# Mutations in an antibody Fv modelled against the endonuclease VapC

## Starting design

The starting design is an antibody Fv set against a largely helical face of the tRNA(fMet)-specific endonuclease VapC from an unclassified Candidatus Hydrogenedentes. All structures and binding outcomes here are computed, and none has been measured.

Target sequence: MKAIDTNVLVRFLVCDDADMTERARCLFEQARDKSEPLLIPTLVLLETLWVLRSSYAFSRDTIIESVKQLLVLPSVTFESYGLVRAFIHEATSASTDLADIIIGLQAKTAGAETTMTFDSKAAKSVLFTMMPL

Starting Fv: VH: EVQLQQSGAELVRPGASVKLSCTTSGFSVKYLFIHWVKQRPEQGLEWIGRLNPSSGKTKYDPKFQGKATITVDTSSNTAYLHLSSLTSEDTAVYYCDGQIGNLPIHYWGPGTSVTVSS VL: DIVMTQSPSSLTVTTGEKVTMTCKSSQSLLSSSFGDNQLTWYQQKPGQSPKLLIYWASVRKSGVPDRFTGSGSGTDFTLSISGVQAEDLAVYYCQNDDNERWTFGAGTKLELK

Numbering is sequential along each chain. Fv residues are marked VH or VL, and the rest belong to the target.

CDR-H3 occupies the centre of the interface, where VH Asn102, Leu103 and Ile105 meet target Phe12, Leu13 and the helix running from Thr62 to Gln69. CDR-H1 and CDR-H2 cover the target stretch from Val14 to Ala18, with CDR-H1 also reaching Tyr56 and Phe58. On the other side, VL Phe34 and Trp56 lie against target Leu73. Each design is compared with the reference, the best design up to that point.

## VH Phe33→Leu

VH Phe33→Leu ranks lower than the starting design. This CDR-H1 phenylalanine rests against target Cys15, and with leucine the complex cannot be placed reliably. A flat ring may cover the cysteine better than a smaller, branched side chain does.

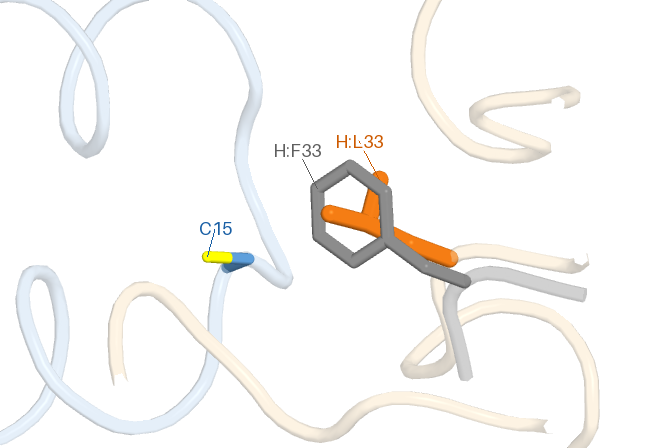
VH Phe33→Leu beside target Cys15, with the old side chain in gray, the new one in orange and target residues in blue. Here and below, any dashes link polar atoms that lie close in one sampled model; the text counts only contacts that most of the models share.

## VH Ile100→Leu and VL Arg60→Tyr

Predicted affinity falls with VH Ile100→Leu and VL Arg60→Tyr. In the reference, the CDR-H3 isoleucine contacts target Phe58, while the CDR-L2 arginine has no consistent partner on the target. The mutant's binding geometry is uncertain. Altered branching beside Phe58 could matter, as could the lost charge, and the two are not separated.

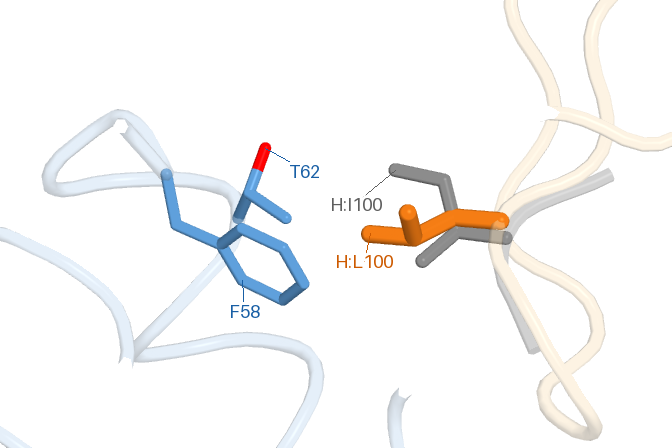
VH Ile100→Leu with target Phe58 and Thr62.

## VH Asn102→Asp and VL Gly35→Tyr

The design carrying VH Asn102→Asp and VL Gly35→Tyr is expected to be a weaker binder. The asparagine hydrogen-bonds to the backbone of target Phe12 and sits against Phe12 and Cys15, while the CDR-L1 glycine only grazes Arg32 and Pro74. No dependable arrangement emerges for the mutant. Aspartate lacks the amide's hydrogen-bond donor and tyrosine needs much more room than glycine, so either could be responsible.

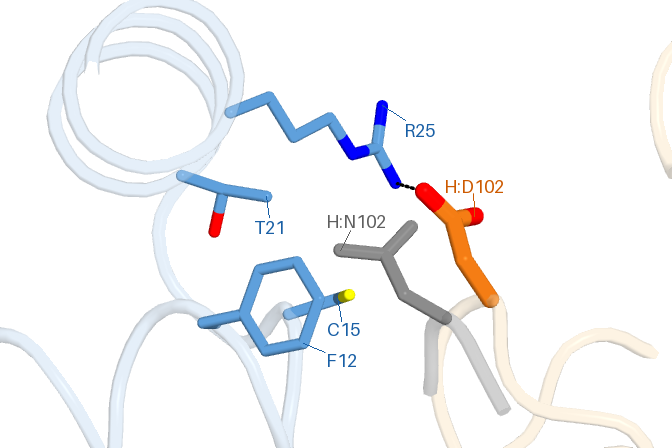
VH Asn102→Asp with target Phe12, Cys15, Thr21 and Arg25.

## VH Ser54→Ala and VL Ser32→Leu

With VH Ser54→Ala and VL Ser32→Leu, the modelled interaction gets stronger, and this design becomes the reference. In CDR-H2, alanine keeps the serine's contacts with target Asp17 and Ala18 and adds Asp16. In CDR-L1, leucine gives up a hydrogen bond to target Glu29 and merely brushes Glu29 and Arg32. A closer fit of alanine to the target loop is plausible, but neither mutation is tested alone.

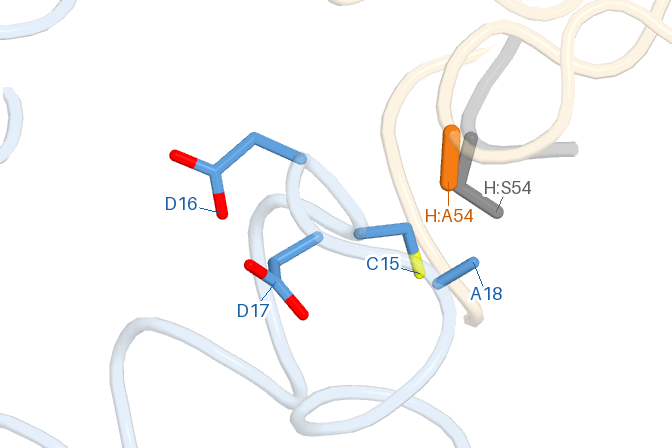
VH Ser54→Ala with target Cys15, Asp16, Asp17 and Ala18.

## VH Ala54→Gly and VH Leu103→Phe

Combining VH Ala54→Gly with VH Leu103→Phe weakens the modelled interaction. Glycine removes the methyl group beside target Asp16, Asp17 and Ala18. Phenylalanine replaces a leucine nestled among target Leu13, Ser66 and Gln69. The prediction settles on no clear pose, so a looser CDR-H2 and a crowded CDR-H3 both remain possible causes.

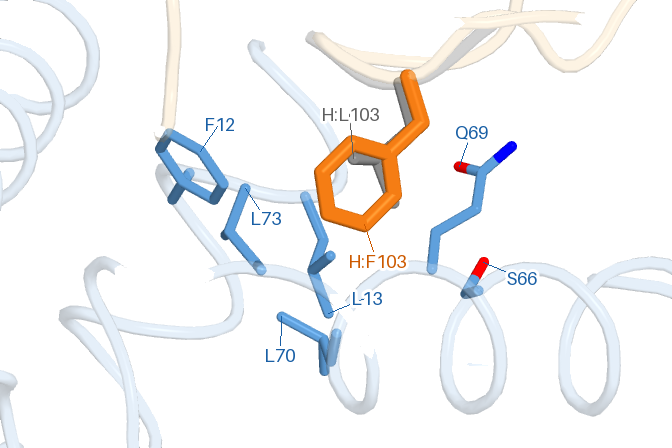
VH Leu103→Phe with target Phe12, Leu13, Ser66, Gln69, Leu70 and Leu73.

## VH Tyr31→Glu and VL Ser33→Phe

The pair VH Tyr31→Glu and VL Ser33→Phe ranks lower, and the Fv shifts on the target. The CDR-H1 tyrosine lies against target Val14, Asp16 and Tyr56. Glutamate instead contacts Phe58 and hydrogen-bonds to Thr62 and the Ser59 backbone. The new VL phenylalanine trades a hydrogen bond to target Arg25 for contacts with Phe12, Ala24, Arg25 and Phe28, while VH Phe27 moves from Ala57 and Phe58 to Thr62 and Glu65. These new contacts apparently do not compensate for the original seating.

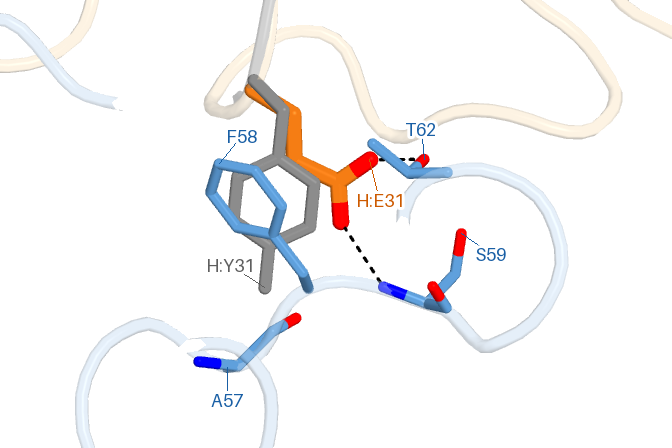
VH Tyr31→Glu with target Ala57, Phe58, Ser59 and Thr62, the old binder overlaid on the new pose.

## VH Tyr107→Asn and VL Phe34→Val

VH Tyr107→Asn with VL Phe34→Val lowers predicted affinity. The tyrosine hydrogen-bonds to target Thr62, whereas the shorter asparagine finds no lasting contact. The phenylalanine lies against target Phe12 and Leu73, whereas valine just skims Leu73 and Pro74. VH Ala54, Leu103 and Ile105 also lose contact with target Asp17, Ser66 and Glu65, respectively. Shortening both side chains seems to loosen the wider interface.

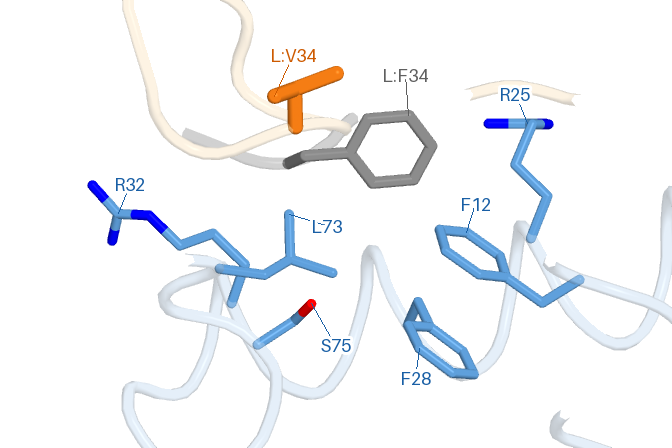
VL Phe34→Val with target Phe12, Arg25, Phe28, Arg32, Leu73 and Ser75.

## VH Phe27→Tyr and VH Ala54→Tyr

A weaker binder is expected from VH Phe27→Tyr and VH Ala54→Tyr. The first adds a hydroxyl to a CDR-H1 ring that contacts target Ala57 and Phe58. The second puts a large ring where a methyl group meets target Asp16 to Ala18. Crowding there is a reasonable guess, but the mutant's placement is too uncertain to show it or to exclude an effect of the hydroxyl.

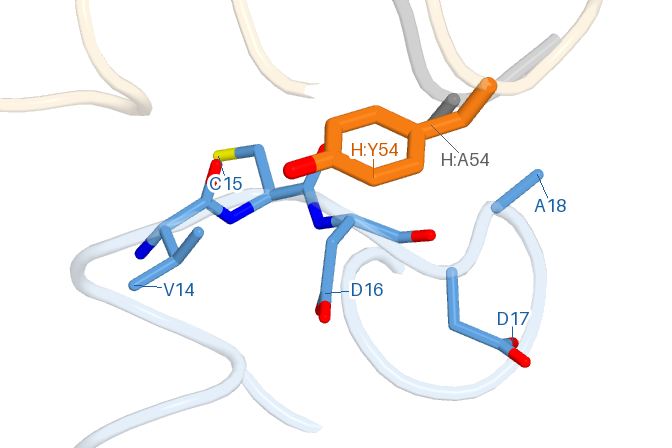
VH Ala54→Tyr with target Val14 to Ala18, the variant overlaid on the earlier design's pose.

## VH Pro104→Gln

Predicted affinity rises with VH Pro104→Gln, which is carried forward. In the reference, this CDR-H3 proline leans against target Gln69, and the glutamine hydrogen-bonds to the same residue through its backbone. Proline makes such a bond in the starting design too, so the bond alone is an incomplete explanation. Removing the ring's constraint may let the loop settle more comfortably.

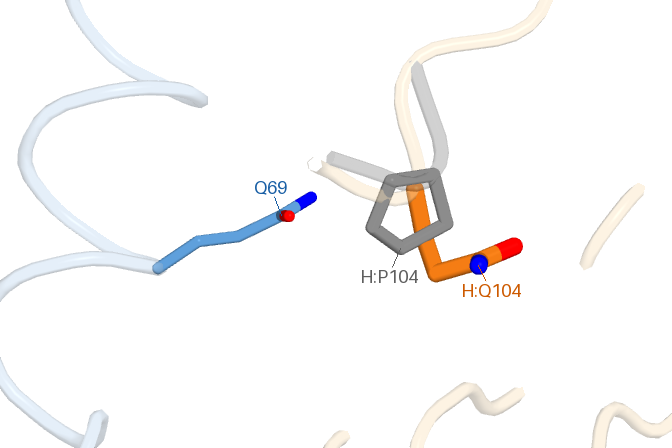
VH Pro104→Gln beside target Gln69.

## VH Ile105→Ser and VL Leu30→Trp

The design with VH Ile105→Ser and VL Leu30→Trp ranks far lower. Isoleucine lies along the target helix at Thr62 and Ser66, while serine keeps only a marginal contact with Thr62. Neither leucine nor tryptophan at VL position 30 engages the target steadily. VL Phe34 loses target Phe12, and VH Phe27 gains Tyr56. Lost nonpolar bulk against the helix is the more direct explanation, although tryptophan could disturb CDR-L1 indirectly.

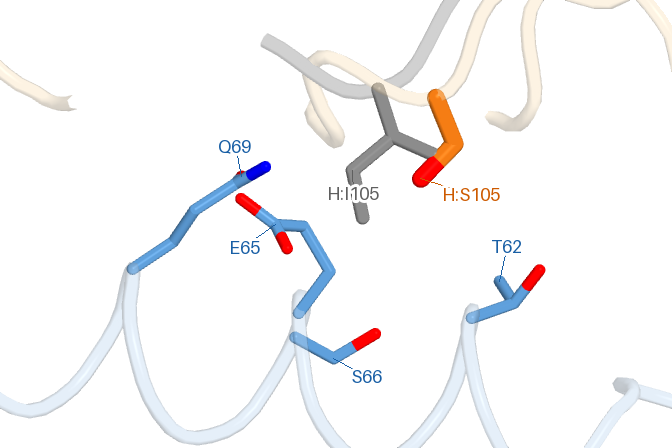
VH Ile105→Ser with target Thr62, Glu65, Ser66 and Gln69.

## VH Gln104→Trp

The modelled interaction gets weaker with VH Gln104→Trp. The backbone hydrogen bond to target Gln69 persists, and the VL Leu32 backbone gains one to target Arg32, so the contacts do not explain the decline. The large indole finds no additional partner and may be harder to accommodate than glutamine.

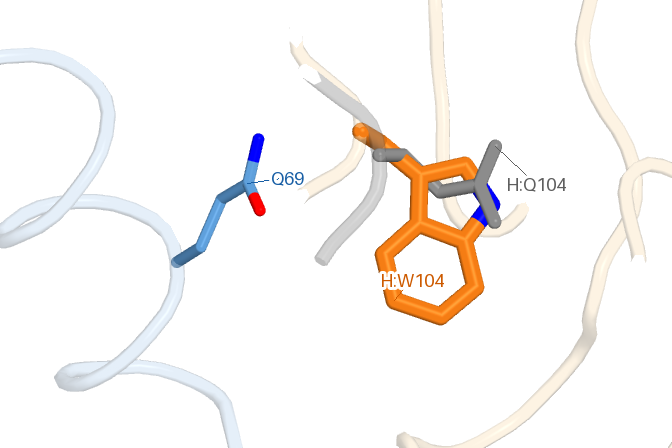
VH Gln104→Trp beside target Gln69.

## VH Ser55→Asn and VL Tyr55→Phe

Together, VH Ser55→Asn and VL Tyr55→Phe rank higher and give the new reference. In CDR-H2, asparagine is as marginal to target Ala18 as serine is. At the VL framework position, phenylalanine keeps the ring contact with target Gln69 but loses the hydrogen bond to Glu65, which VL Lys61 now contacts. Removing the hydroxyl may make way for lysine to approach this acidic residue, though the gain cannot be assigned to either mutation.

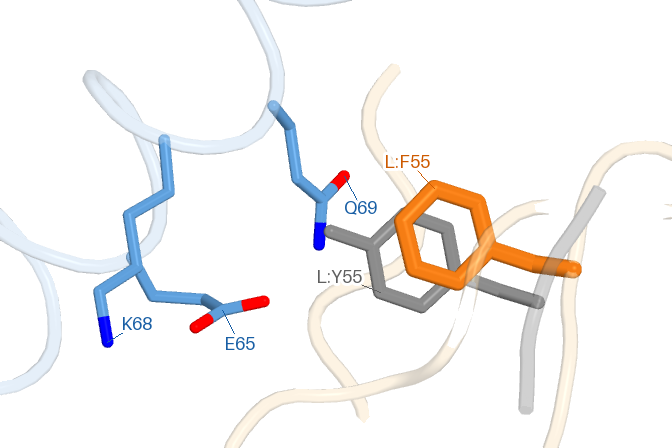
VL Tyr55→Phe with target Glu65, Lys68 and Gln69.

## VL Gly35→Val

Predicted affinity rises sharply with VL Gly35→Val, and the mutation is retained. Glycine makes only glancing contact with target Leu73 and Pro74, whereas valine sits against both. Elsewhere, VH Ala54 and Asn55 gain contacts with target Asp17 and Ala18, and VH Asn102 forms a backbone-to-backbone hydrogen bond with Phe12. A compact hydrophobic side chain probably fills a gap and steadies the whole Fv. The earlier tyrosine may be too large here, but it is tested only alongside another mutation.

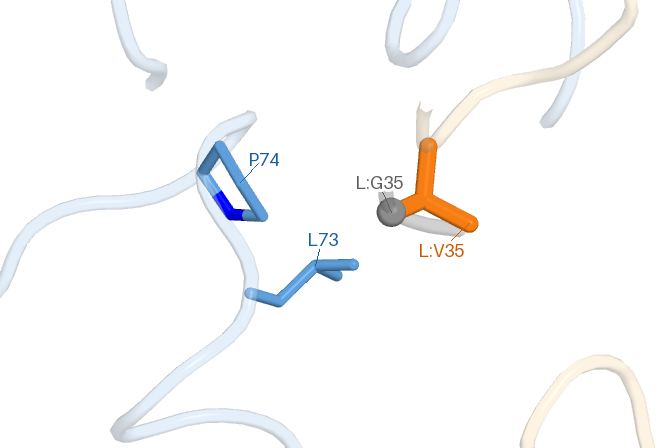
VL Gly35→Val with target Leu73 and Pro74.

## VH Tyr31→Trp

VH Tyr31→Trp leaves predicted affinity about the same, so the reference keeps tyrosine. Tryptophan preserves the contacts with target Asp16 and Tyr56 but loses Val14, while VL Asn99 gains a contact with target Arg25. Either aromatic ring appears to serve here.

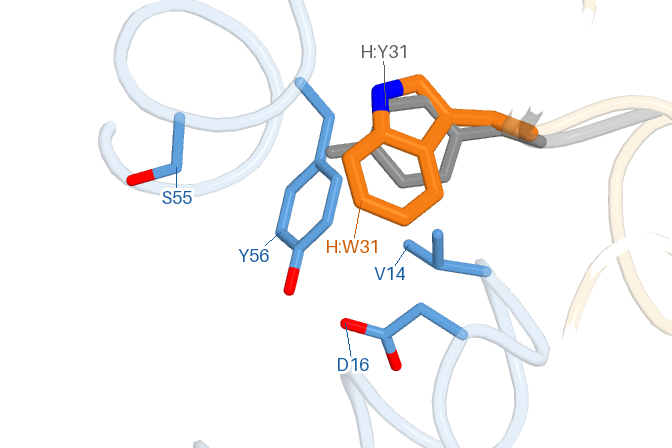
VH Tyr31→Trp with target Val14, Asp16, Ser55 and Tyr56.

## Final design

The best design overall carries VH Ser54→Ala, Ser55→Asn and Pro104→Gln, together with VL Ser32→Leu, Gly35→Val and Tyr55→Phe. It ranks far higher than the starting design, and its interface is predicted with confidence.

Final Fv: VH: EVQLQQSGAELVRPGASVKLSCTTSGFSVKYLFIHWVKQRPEQGLEWIGRLNPANGKTKYDPKFQGKATITVDTSSNTAYLHLSSLTSEDTAVYYCDGQIGNLQIHYWGPGTSVTVSS VL: DIVMTQSPSSLTVTTGEKVTMTCKSSQSLLSLSFVDNQLTWYQQKPGQSPKLLIFWASVRKSGVPDRFTGSGSGTDFTLSISGVQAEDLAVYYCQNDDNERWTFGAGTKLELK

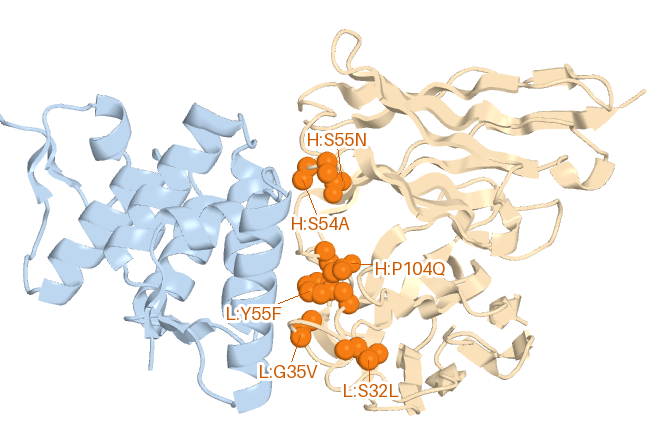
The whole final complex, with the target in pale blue, the Fv in pale orange and side chains that differ from the start as orange spheres.

## What the target favors

The predictions favor nonpolar cover of the target surface around Phe12, Leu73 and Pro74. The clearest single gain comes from a compact hydrophobe at VL Val35, near the aromatic VL Phe34 and Trp56. In CDR-H3, they favor glutamine over proline or tryptophan at VH position 104. Evidence from paired mutations also supports keeping the aliphatic VH Ile100, Leu103 and Ile105, the amide of VH Asn102 at the target Phe12 backbone, and the reach of VH Tyr107 to Thr62.

Along target Val14 to Ala18, the preferred pattern is an aromatic ring at VH positions 31 and 33 and, less certainly, a small side chain at VH position 54. Charges are matched at the rim in the final model, with VL Lys61 pairing with target Glu65 and VL Asp36 with Arg32. The hydrogen bonds from VL Ser32 and Tyr55 appear dispensable.

The predictions argue against shrinking the hydrophobic side chains already in contact, adding large rings where smaller residues fit, and placing acidic residues at VH positions 31 or 102. Most of these cautions rest on paired mutations and are correspondingly tentative.